User: The target is toxin RelE from Actinomycetes, possibly a single domain of it.

Target sequence: MTYQVELTRAAKNALTDLLPEPVAIACWVFIRGPLAENPHRVGKPLRDRLEVRYSARRGEFRVIYRIFDERVVVRVIHMAHIAHRRDVYR

Starting nanobody sequence: QVQLVESGGGLVQPGGSLRLSCAASGFLSSLDTINWVRQPPGKGLEWVSGIILANDYTTYADSVEGRFTIIRDNDKKMVYLQMTSLKTEDTAVYYCARESILSDVFGPESLDVEGQGTQVTVSS

A model of the two together, with the target as the first chain:
């Protein structure tokens, strides 16, 4: 069962404007493929709160999303670039 | 303004092969996806396969996986659907459809078809 994907304005802006192009492509490929295909398995639920959000991390990006099982929809709320820190000193 | 034109359909026997073509004109973003969808006689649209233009990530419906291959030729702005081991159930009008990154909703159920399509008939 493939979920329909919705992007918030913030998530779309990150993909088109804010993320470096290689990261944006990798992030979108993840969203349109694995995330849409199995949103319950590719991420982990965030802390025990009234609102259940999920976080999935792959390489240089992290995606925050919600799952609406009744509508077969995943809504991507936010994504962040995770810059790889290179240690040049001990 | 993007136009997609399908071609390559025809009449084949079960077990046969065909290659469909989708010619694109206009601007396509690397974040766009080109999809093949089909409409069997008397039924609604059924998603078949998709390819993300940035890195050629491909996806397939379960019913065609292993038999169909979606292929992109970026230099010619062409997307193909190579079909093998055709079955009578594959009989349909085949369309290619663009999924723009500018859309609000994404997925097989949200695709709009605009072309005339190309008929594939699998019959003995």
């Amino acid at each position: 069962m493939t979920y329909q994907v919705e992007l918030t304005r913030a998530a779309k802006n990150a993909l088109t404007d804010l993320l470096p192009e290689p990261v944006a492509i990798a992030c979108w490929v993840f969203i349109r493929g694995p995330l849409a295909e199995n949103p319950h398995r590719v991420g982990k639920p965030l802390r025990d709160r009234l609102e259940v959000r999920y976080s999935a991390r792959r390489g240089e990006f992290r995606v925050i999303y919600r799952i609406f099982d009744e509508r077969v929809v995943v809504r991507v709320i936010h994504m962040a670039h995770i810059a790889h820190r290179r240690d040049v000193y001990r | 303004q993007v136009q997609l034109v399908e071609s390559g359909g025809g009449l084949v026997q079960p077990g046969g092969s065909l290659r469909l073509s989708c010619a694109a004109s206009g601007f396509l973003s690397s974040l766009d996806t080109i999809n093949w969808v089909r409409q069997p006689p008397g039924k609604g649209l059924e998603w078949v396969s998709g390819i993300i233009l940035a890195n050629d990530y491909t996806t397939y419906a379960d019913s065609v996986e292993g038999r169909f291959t979606i292929i992109r030729d970026n230099d010619k702005k062409m997307v193909y659907l190579q079909m093998t081991s055709l079955k009578t159930e594959d009989t349909a009008v085949y369309y290619c459809a663009r999924e723009s990154i500018l859309s609000d909703v994404f997925g097989p159920e949200s695709l709009d078809v605009e072309g005339q399509g190309t008929q594939v008939t699998v019959s003995s």

All structures and binding outcomes discussed here are computed predictions, not measurements.

With each chain numbered sequentially, how does the nanobody mutation D104E compare with the start, our initial reference?

Model: D104 forms a salt bridge with the target's K12. The mutant ranks about the same, so the reference stays. E104 only grazes target V5, E6, L7 and K12, which suggests that the bridge contributes little.

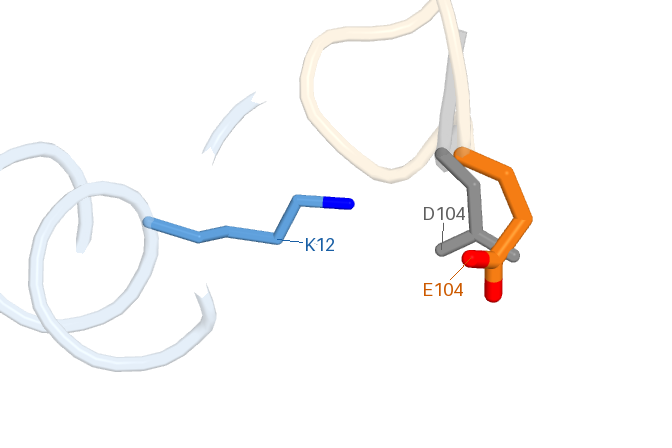
D104E beside target K12, with the old side chain gray, the new one orange and the target blue. Only one of the repeated predictions is pictured each time, with dashes for its possible hydrogen bonds; only those that persist from model to model count as bonds in the text.

User: What about D104S?

Model: This removes the charge that pairs with target K12. The ranking is again essentially unchanged, and D104 stays. Serine makes the same faint contacts as glutamate, so a negative charge seems dispensable here.

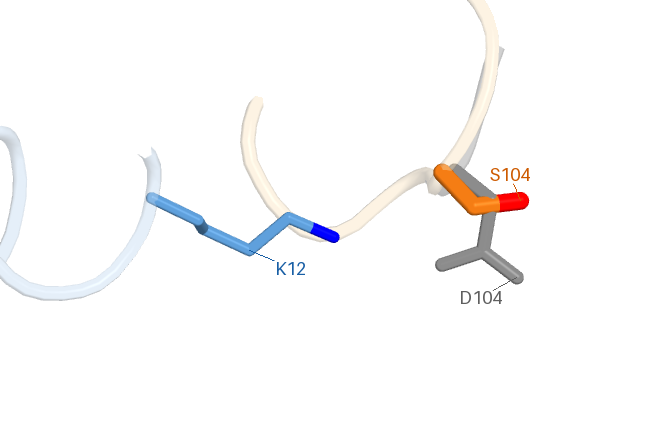
D104S next to target K12.

User: How do L31G, Y57S and E99N do together?

Model: L31 rests against target I25 and W28, with a backbone hydrogen bond to W28. Y57 lies on target V29 and G33, and E99 forms a salt bridge with target R32. The mutant ranks far worse and is dropped. It has no reliable predicted placement. Losing two large side chains and a charge pair could explain that, but their effects cannot be separated.

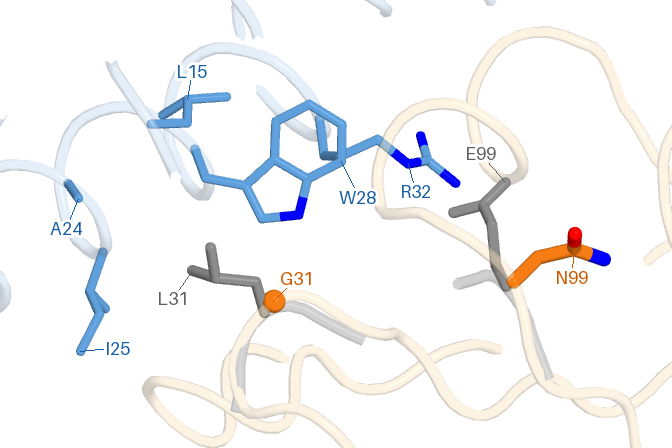
L31G and E99N laid onto the reference pose, with target L15, A24, I25, W28 and R32.

User: And A54G?

Model: The methyl group of A54 sits against target I25. The mutant ranks better and becomes the reference. G54 hardly reaches I25, but contacts appear elsewhere: S30 hydrogen-bonds to target E21, N55 meets target I25, and I101 meets target T16. A smaller, more flexible residue may let the nanobody settle more closely against the target's helices.

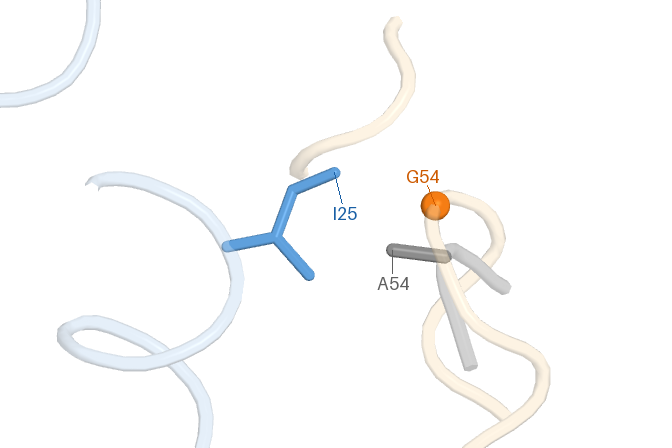
A54G beside target I25.

User: What happens with S30L, L102D and S110H?

Model: S30 has that hydrogen bond to target E21, L102 makes a backbone hydrogen bond to target K12, and S110 just brushes target Q4. This combination ranks better, and all three mutations join G54 in the new reference.

L30 now packs against target I25, while the nanobody's N55 loses its contact there. D102 keeps the backbone bond, and H110 both touches and hydrogen-bonds to target Q4. Nonpolar cover for I25, an acid near K12 and a longer reach toward Q4 could each help, though this mutant alone cannot tell us which does.

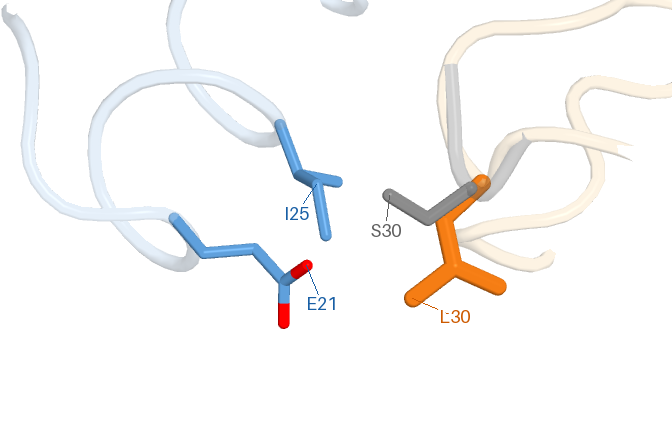
S30L with target E21 and I25.

User: How about L30E, E99Q and V105R?

Model: L30 covers target I25, E99 pairs with target R32, and V105 lies against Q4 and E6 on a target strand. The mutant ranks far worse, leaving the reference in place. Its binding mode is uncertain. Putting charges at two packing positions while neutralizing a salt bridge is a plausible cause.

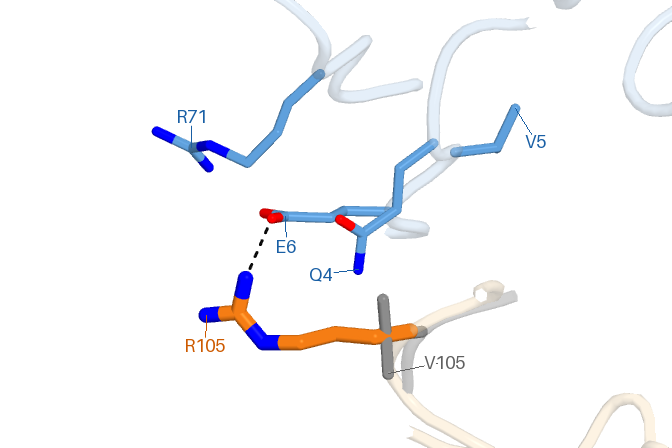
V105R with target Q4, V5, E6 and R71.

User: What do G54F, E99D and I101L give?

Model: G54 lies at the edge of target I25, E99 bridges to target R32, and I101 contacts target T16 and W28. Together they rank far worse and are not kept. No convincing bound arrangement emerges. Phenylalanine may crowd the helix, aspartate may fall short of R32, or leucine's different branching may fit poorly.

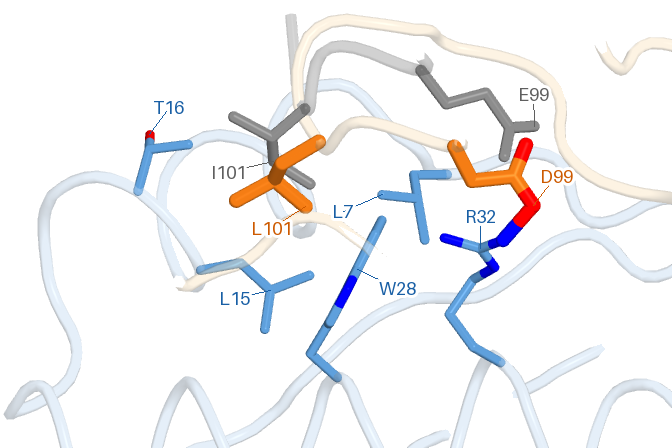
I101L and E99D among target L7, L15, T16, W28 and R32.

User: How does D104E fare in the current reference?

Model: Here D104 has a backbone-to-backbone hydrogen bond with target L7 as well as its salt bridge to target K12. The mutant ranks about level, and the reference stands. E104 only skims target V5, E6, L7 and K12. The contacts do not explain why losing both interactions costs so little.

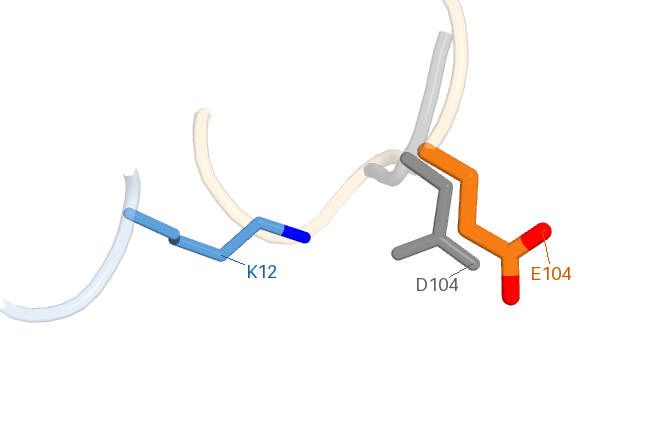
D104E alongside target K12.

User: What about N55Y, I101P and G107L?

Model: N55 touches target V29, I101 rests on target T16 and W28, and G107 scarcely meets target R32. This mutant ranks far worse and is set aside, with no dependable pose to inspect. Proline restricts the backbone, and replacing glycine removes flexibility, so the nanobody's long third binding loop may change shape. The added bulk of tyrosine could also interfere.

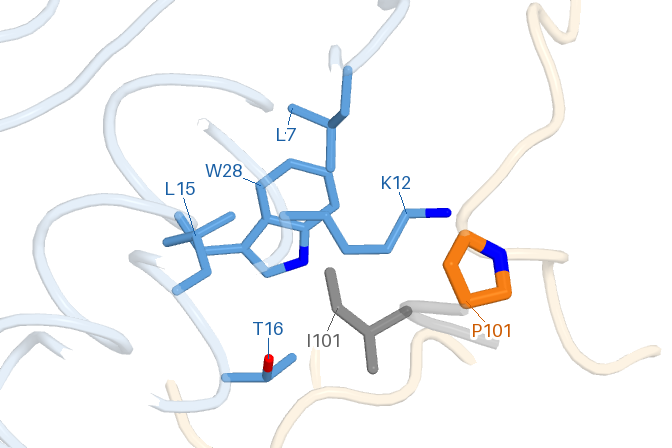
I101P laid onto the reference pose, with target L7, K12, L15, T16 and W28.

User: And F106M by itself?

Model: The ring of F106 nestles among target V5, L7, W28 and R32, and its backbone hydrogen-bonds to that of V5. With methionine the design ranks far worse, so F106 stays. The mutant cannot be placed on the target with confidence. Methionine is also hydrophobic, which suggests that this site between strand and helix needs the broad, rigid shape of a ring.

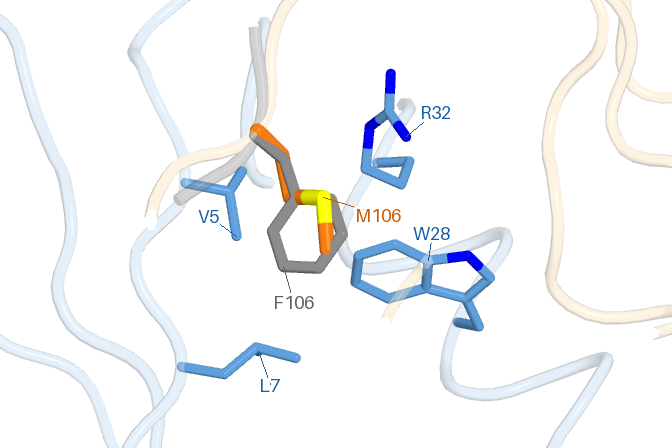
F106M among target V5, L7, W28 and R32.

User: How do I52Q, G54N and I101M compare?

Model: I52 lies against target W28, V29 and R32, G54 grazes target I25, and I101 contacts target T16 and W28. The mutant ranks far worse and is discarded. Its predicted position is too uncertain to read contacts from. A polar glutamine on a largely nonpolar patch, the loss of glycine and a more flexible methionine might all contribute.

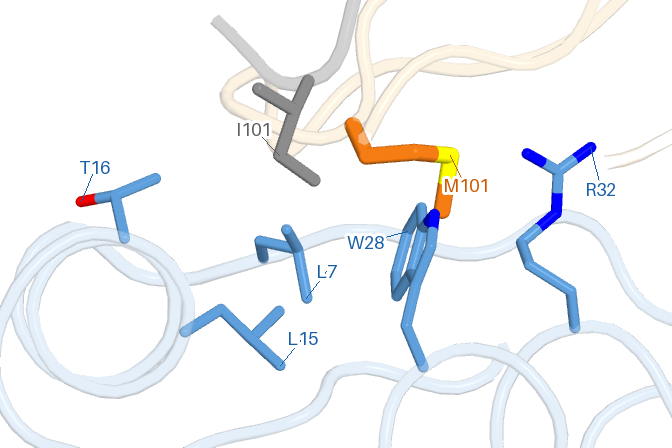
I101M laid onto the reference pose, with target L7, L15, T16, W28 and R32.

User: What if L30S restores the starting serine?

Model: L30 sits against target I25. The reversal ranks worse, so leucine is retained. S30 regains its hydrogen bond to target E21, and the nanobody's N55 shifts from target V29 to I25. This isolates one part of the earlier triple mutation and shows that L30 helps, probably because covering a nonpolar side chain is worth more than a hydrogen bond that water can also supply.

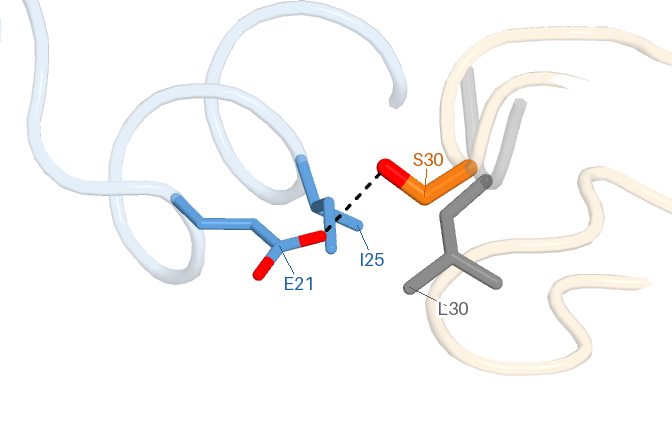
L30S with target E21 and I25.

User: What does E99Q do alone?

Model: E99 makes the salt bridge to target R32. The mutant ranks worse and is not adopted. Q99 barely reaches R32, and V105 loses contact with target Q4. Glutamine is nearly the same size as glutamate, so the charge is likely what matters. The drop is smaller than when L30E and V105R accompany it, implying that one or both add a cost.

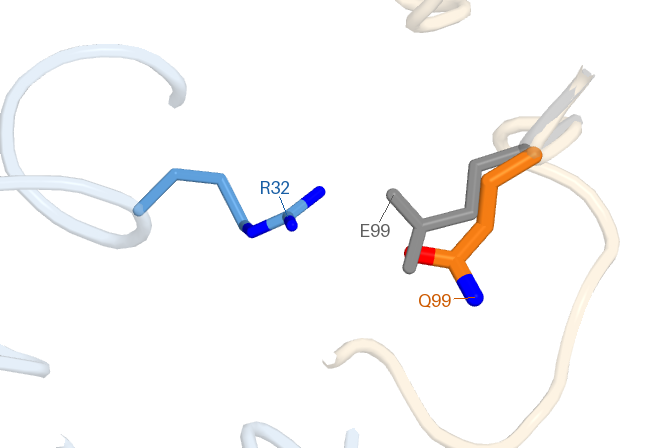
E99Q beside target R32.

User: How about F106R?

Model: F106 fills the space among target V5, L7, W28 and R32 and pairs with the V5 backbone. Arginine ranks far worse, and the reference holds. R106 touches target W28 and makes a backbone hydrogen bond to target Q4, but brings its positive charge close to target K12. The nanobody's V105 and H110 also lose their contacts with Q4. Lost ring packing is the likely main problem, perhaps compounded by repulsion.

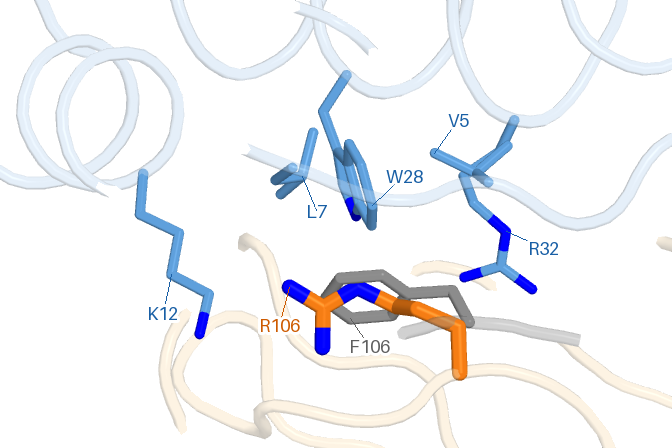
F106R with target V5, L7, K12, W28 and R32.

User: And D102F?

Model: D102 makes a backbone hydrogen bond to target K12. This one ranks worse, so aspartate stays. F102 keeps the bond and adds packing against target T16, while V105 loses contact with target Q4. The added packing may not repay the loss of a negative charge near the lysine, although no salt bridge is predicted for D102.

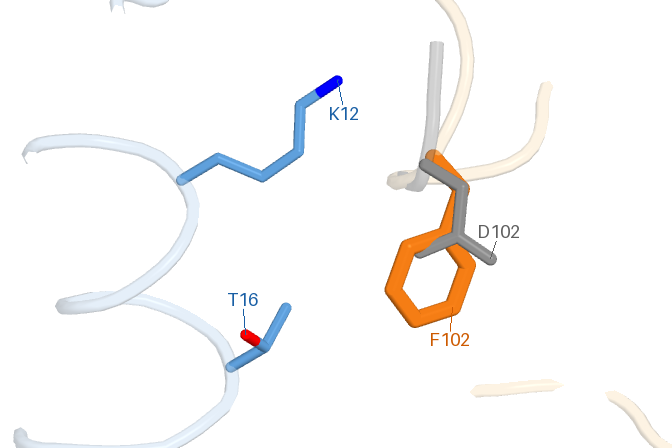
D102F with target K12 and T16.

User: What about D102E?

Model: This lengthens the acidic residue whose backbone bonds to target K12. The ranking hardly moves, and D102 is kept. E102 preserves the same bond. Taken with D102F, that fits a preference for an acidic or at least polar side chain, with some freedom in length.

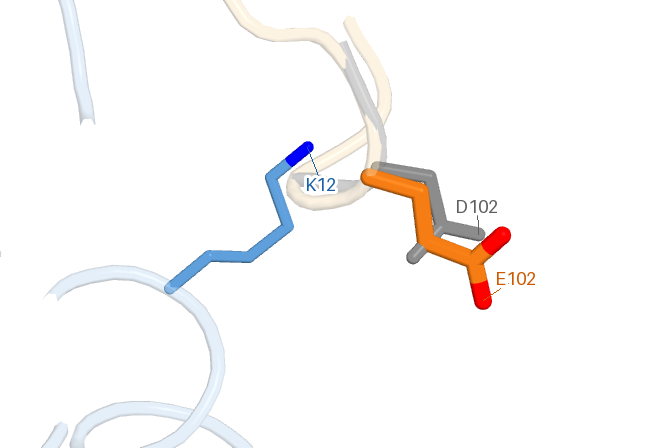
D102E next to target K12.

User: How does F106K fare?

Model: It replaces the ring that contacts target V5, L7, W28 and R32. The mutant ranks far worse and is rejected, with no trustworthy binding geometry. Lysine's charge may be unwelcome near target R32, but neutral methionine also fares badly, so the missing aromatic ring is the simplest explanation for all three replacements.

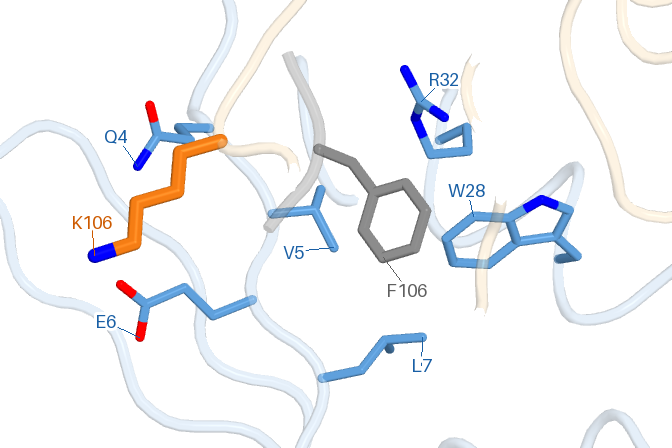
F106K laid onto the reference pose, with target Q4, V5, E6, L7, W28 and R32.

User: What happens with Y57V?

Model: In the reference, Y57 lies across target V29, R32 and G33 and hydrogen-bonds to target E37. Valine ranks far worse and is not kept. V57 reaches only V29. Nearby, I52 loses target W28, N55 moves from target V29 to I25, and L30 picks up target E21. Valine is probably too short to cover this stretch of helix, and it has no hydroxyl to offer E37.

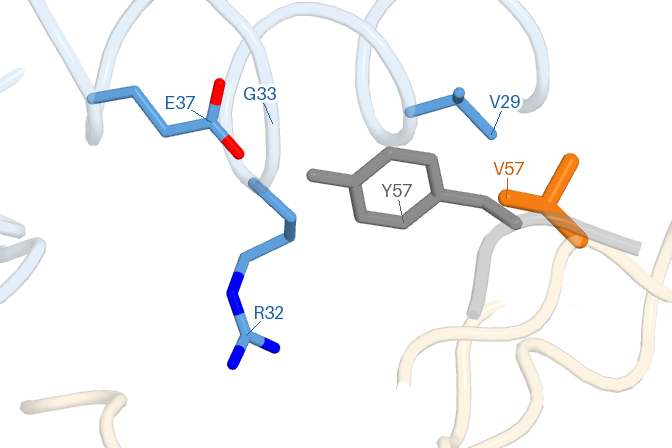
Y57V with target V29, R32, G33 and E37.

User: Which design ranks best overall?

Model: It is the reference carrying S30L, A54G, L102D and S110H. It ranks far better than the start, and its interface is predicted with moderate confidence.

Final sequence: QVQLVESGGGLVQPGGSLRLSCAASGFLSLLDTINWVRQPPGKGLEWVSGIILGNDYTTYADSVEGRFTIIRDNDKKMVYLQMTSLKTEDTAVYYCARESIDSDVFGPEHLDVEGQGTQVTVSS

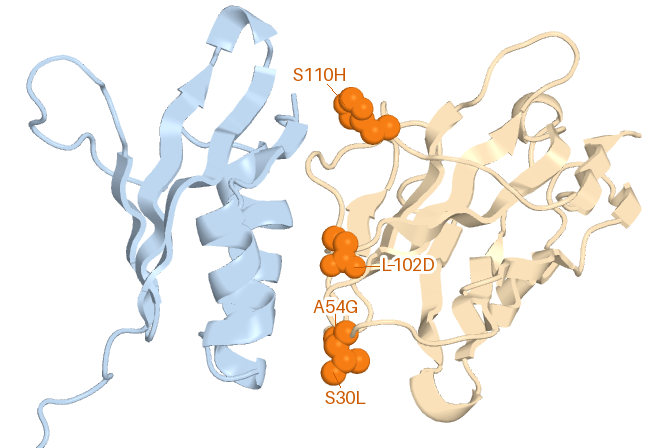
The whole final complex, with the target pale blue, the nanobody pale orange and the side chains that differ from the start as orange spheres.

User: What does this target want from a binder?

Model: The predictions favor nonpolar cover over the target's I25, W28 and V29, extending to its strand at V5 and L7. On the nanobody, the clearest needs are two aromatic residues: F106 between strand and helix, and Y57 along the helix, reaching target E37. Single mutations also support a negative charge at E99, facing target R32, and a hydrophobic L30 against target I25.

Glycine is favored over alanine at nanobody position 54, and either acid suits position 102. Position 104 is tolerant, accepting aspartate, glutamate or serine. The nanobody's L31, I52 and I101 surround target W28, and its H110 engages target Q4. They look worth keeping, although none is tested alone.

For predicted binding, avoid flexible or positively charged replacements for F106, a short side chain in place of Y57, neutralizing E99, serine at position 30 and phenylalanine at position 102.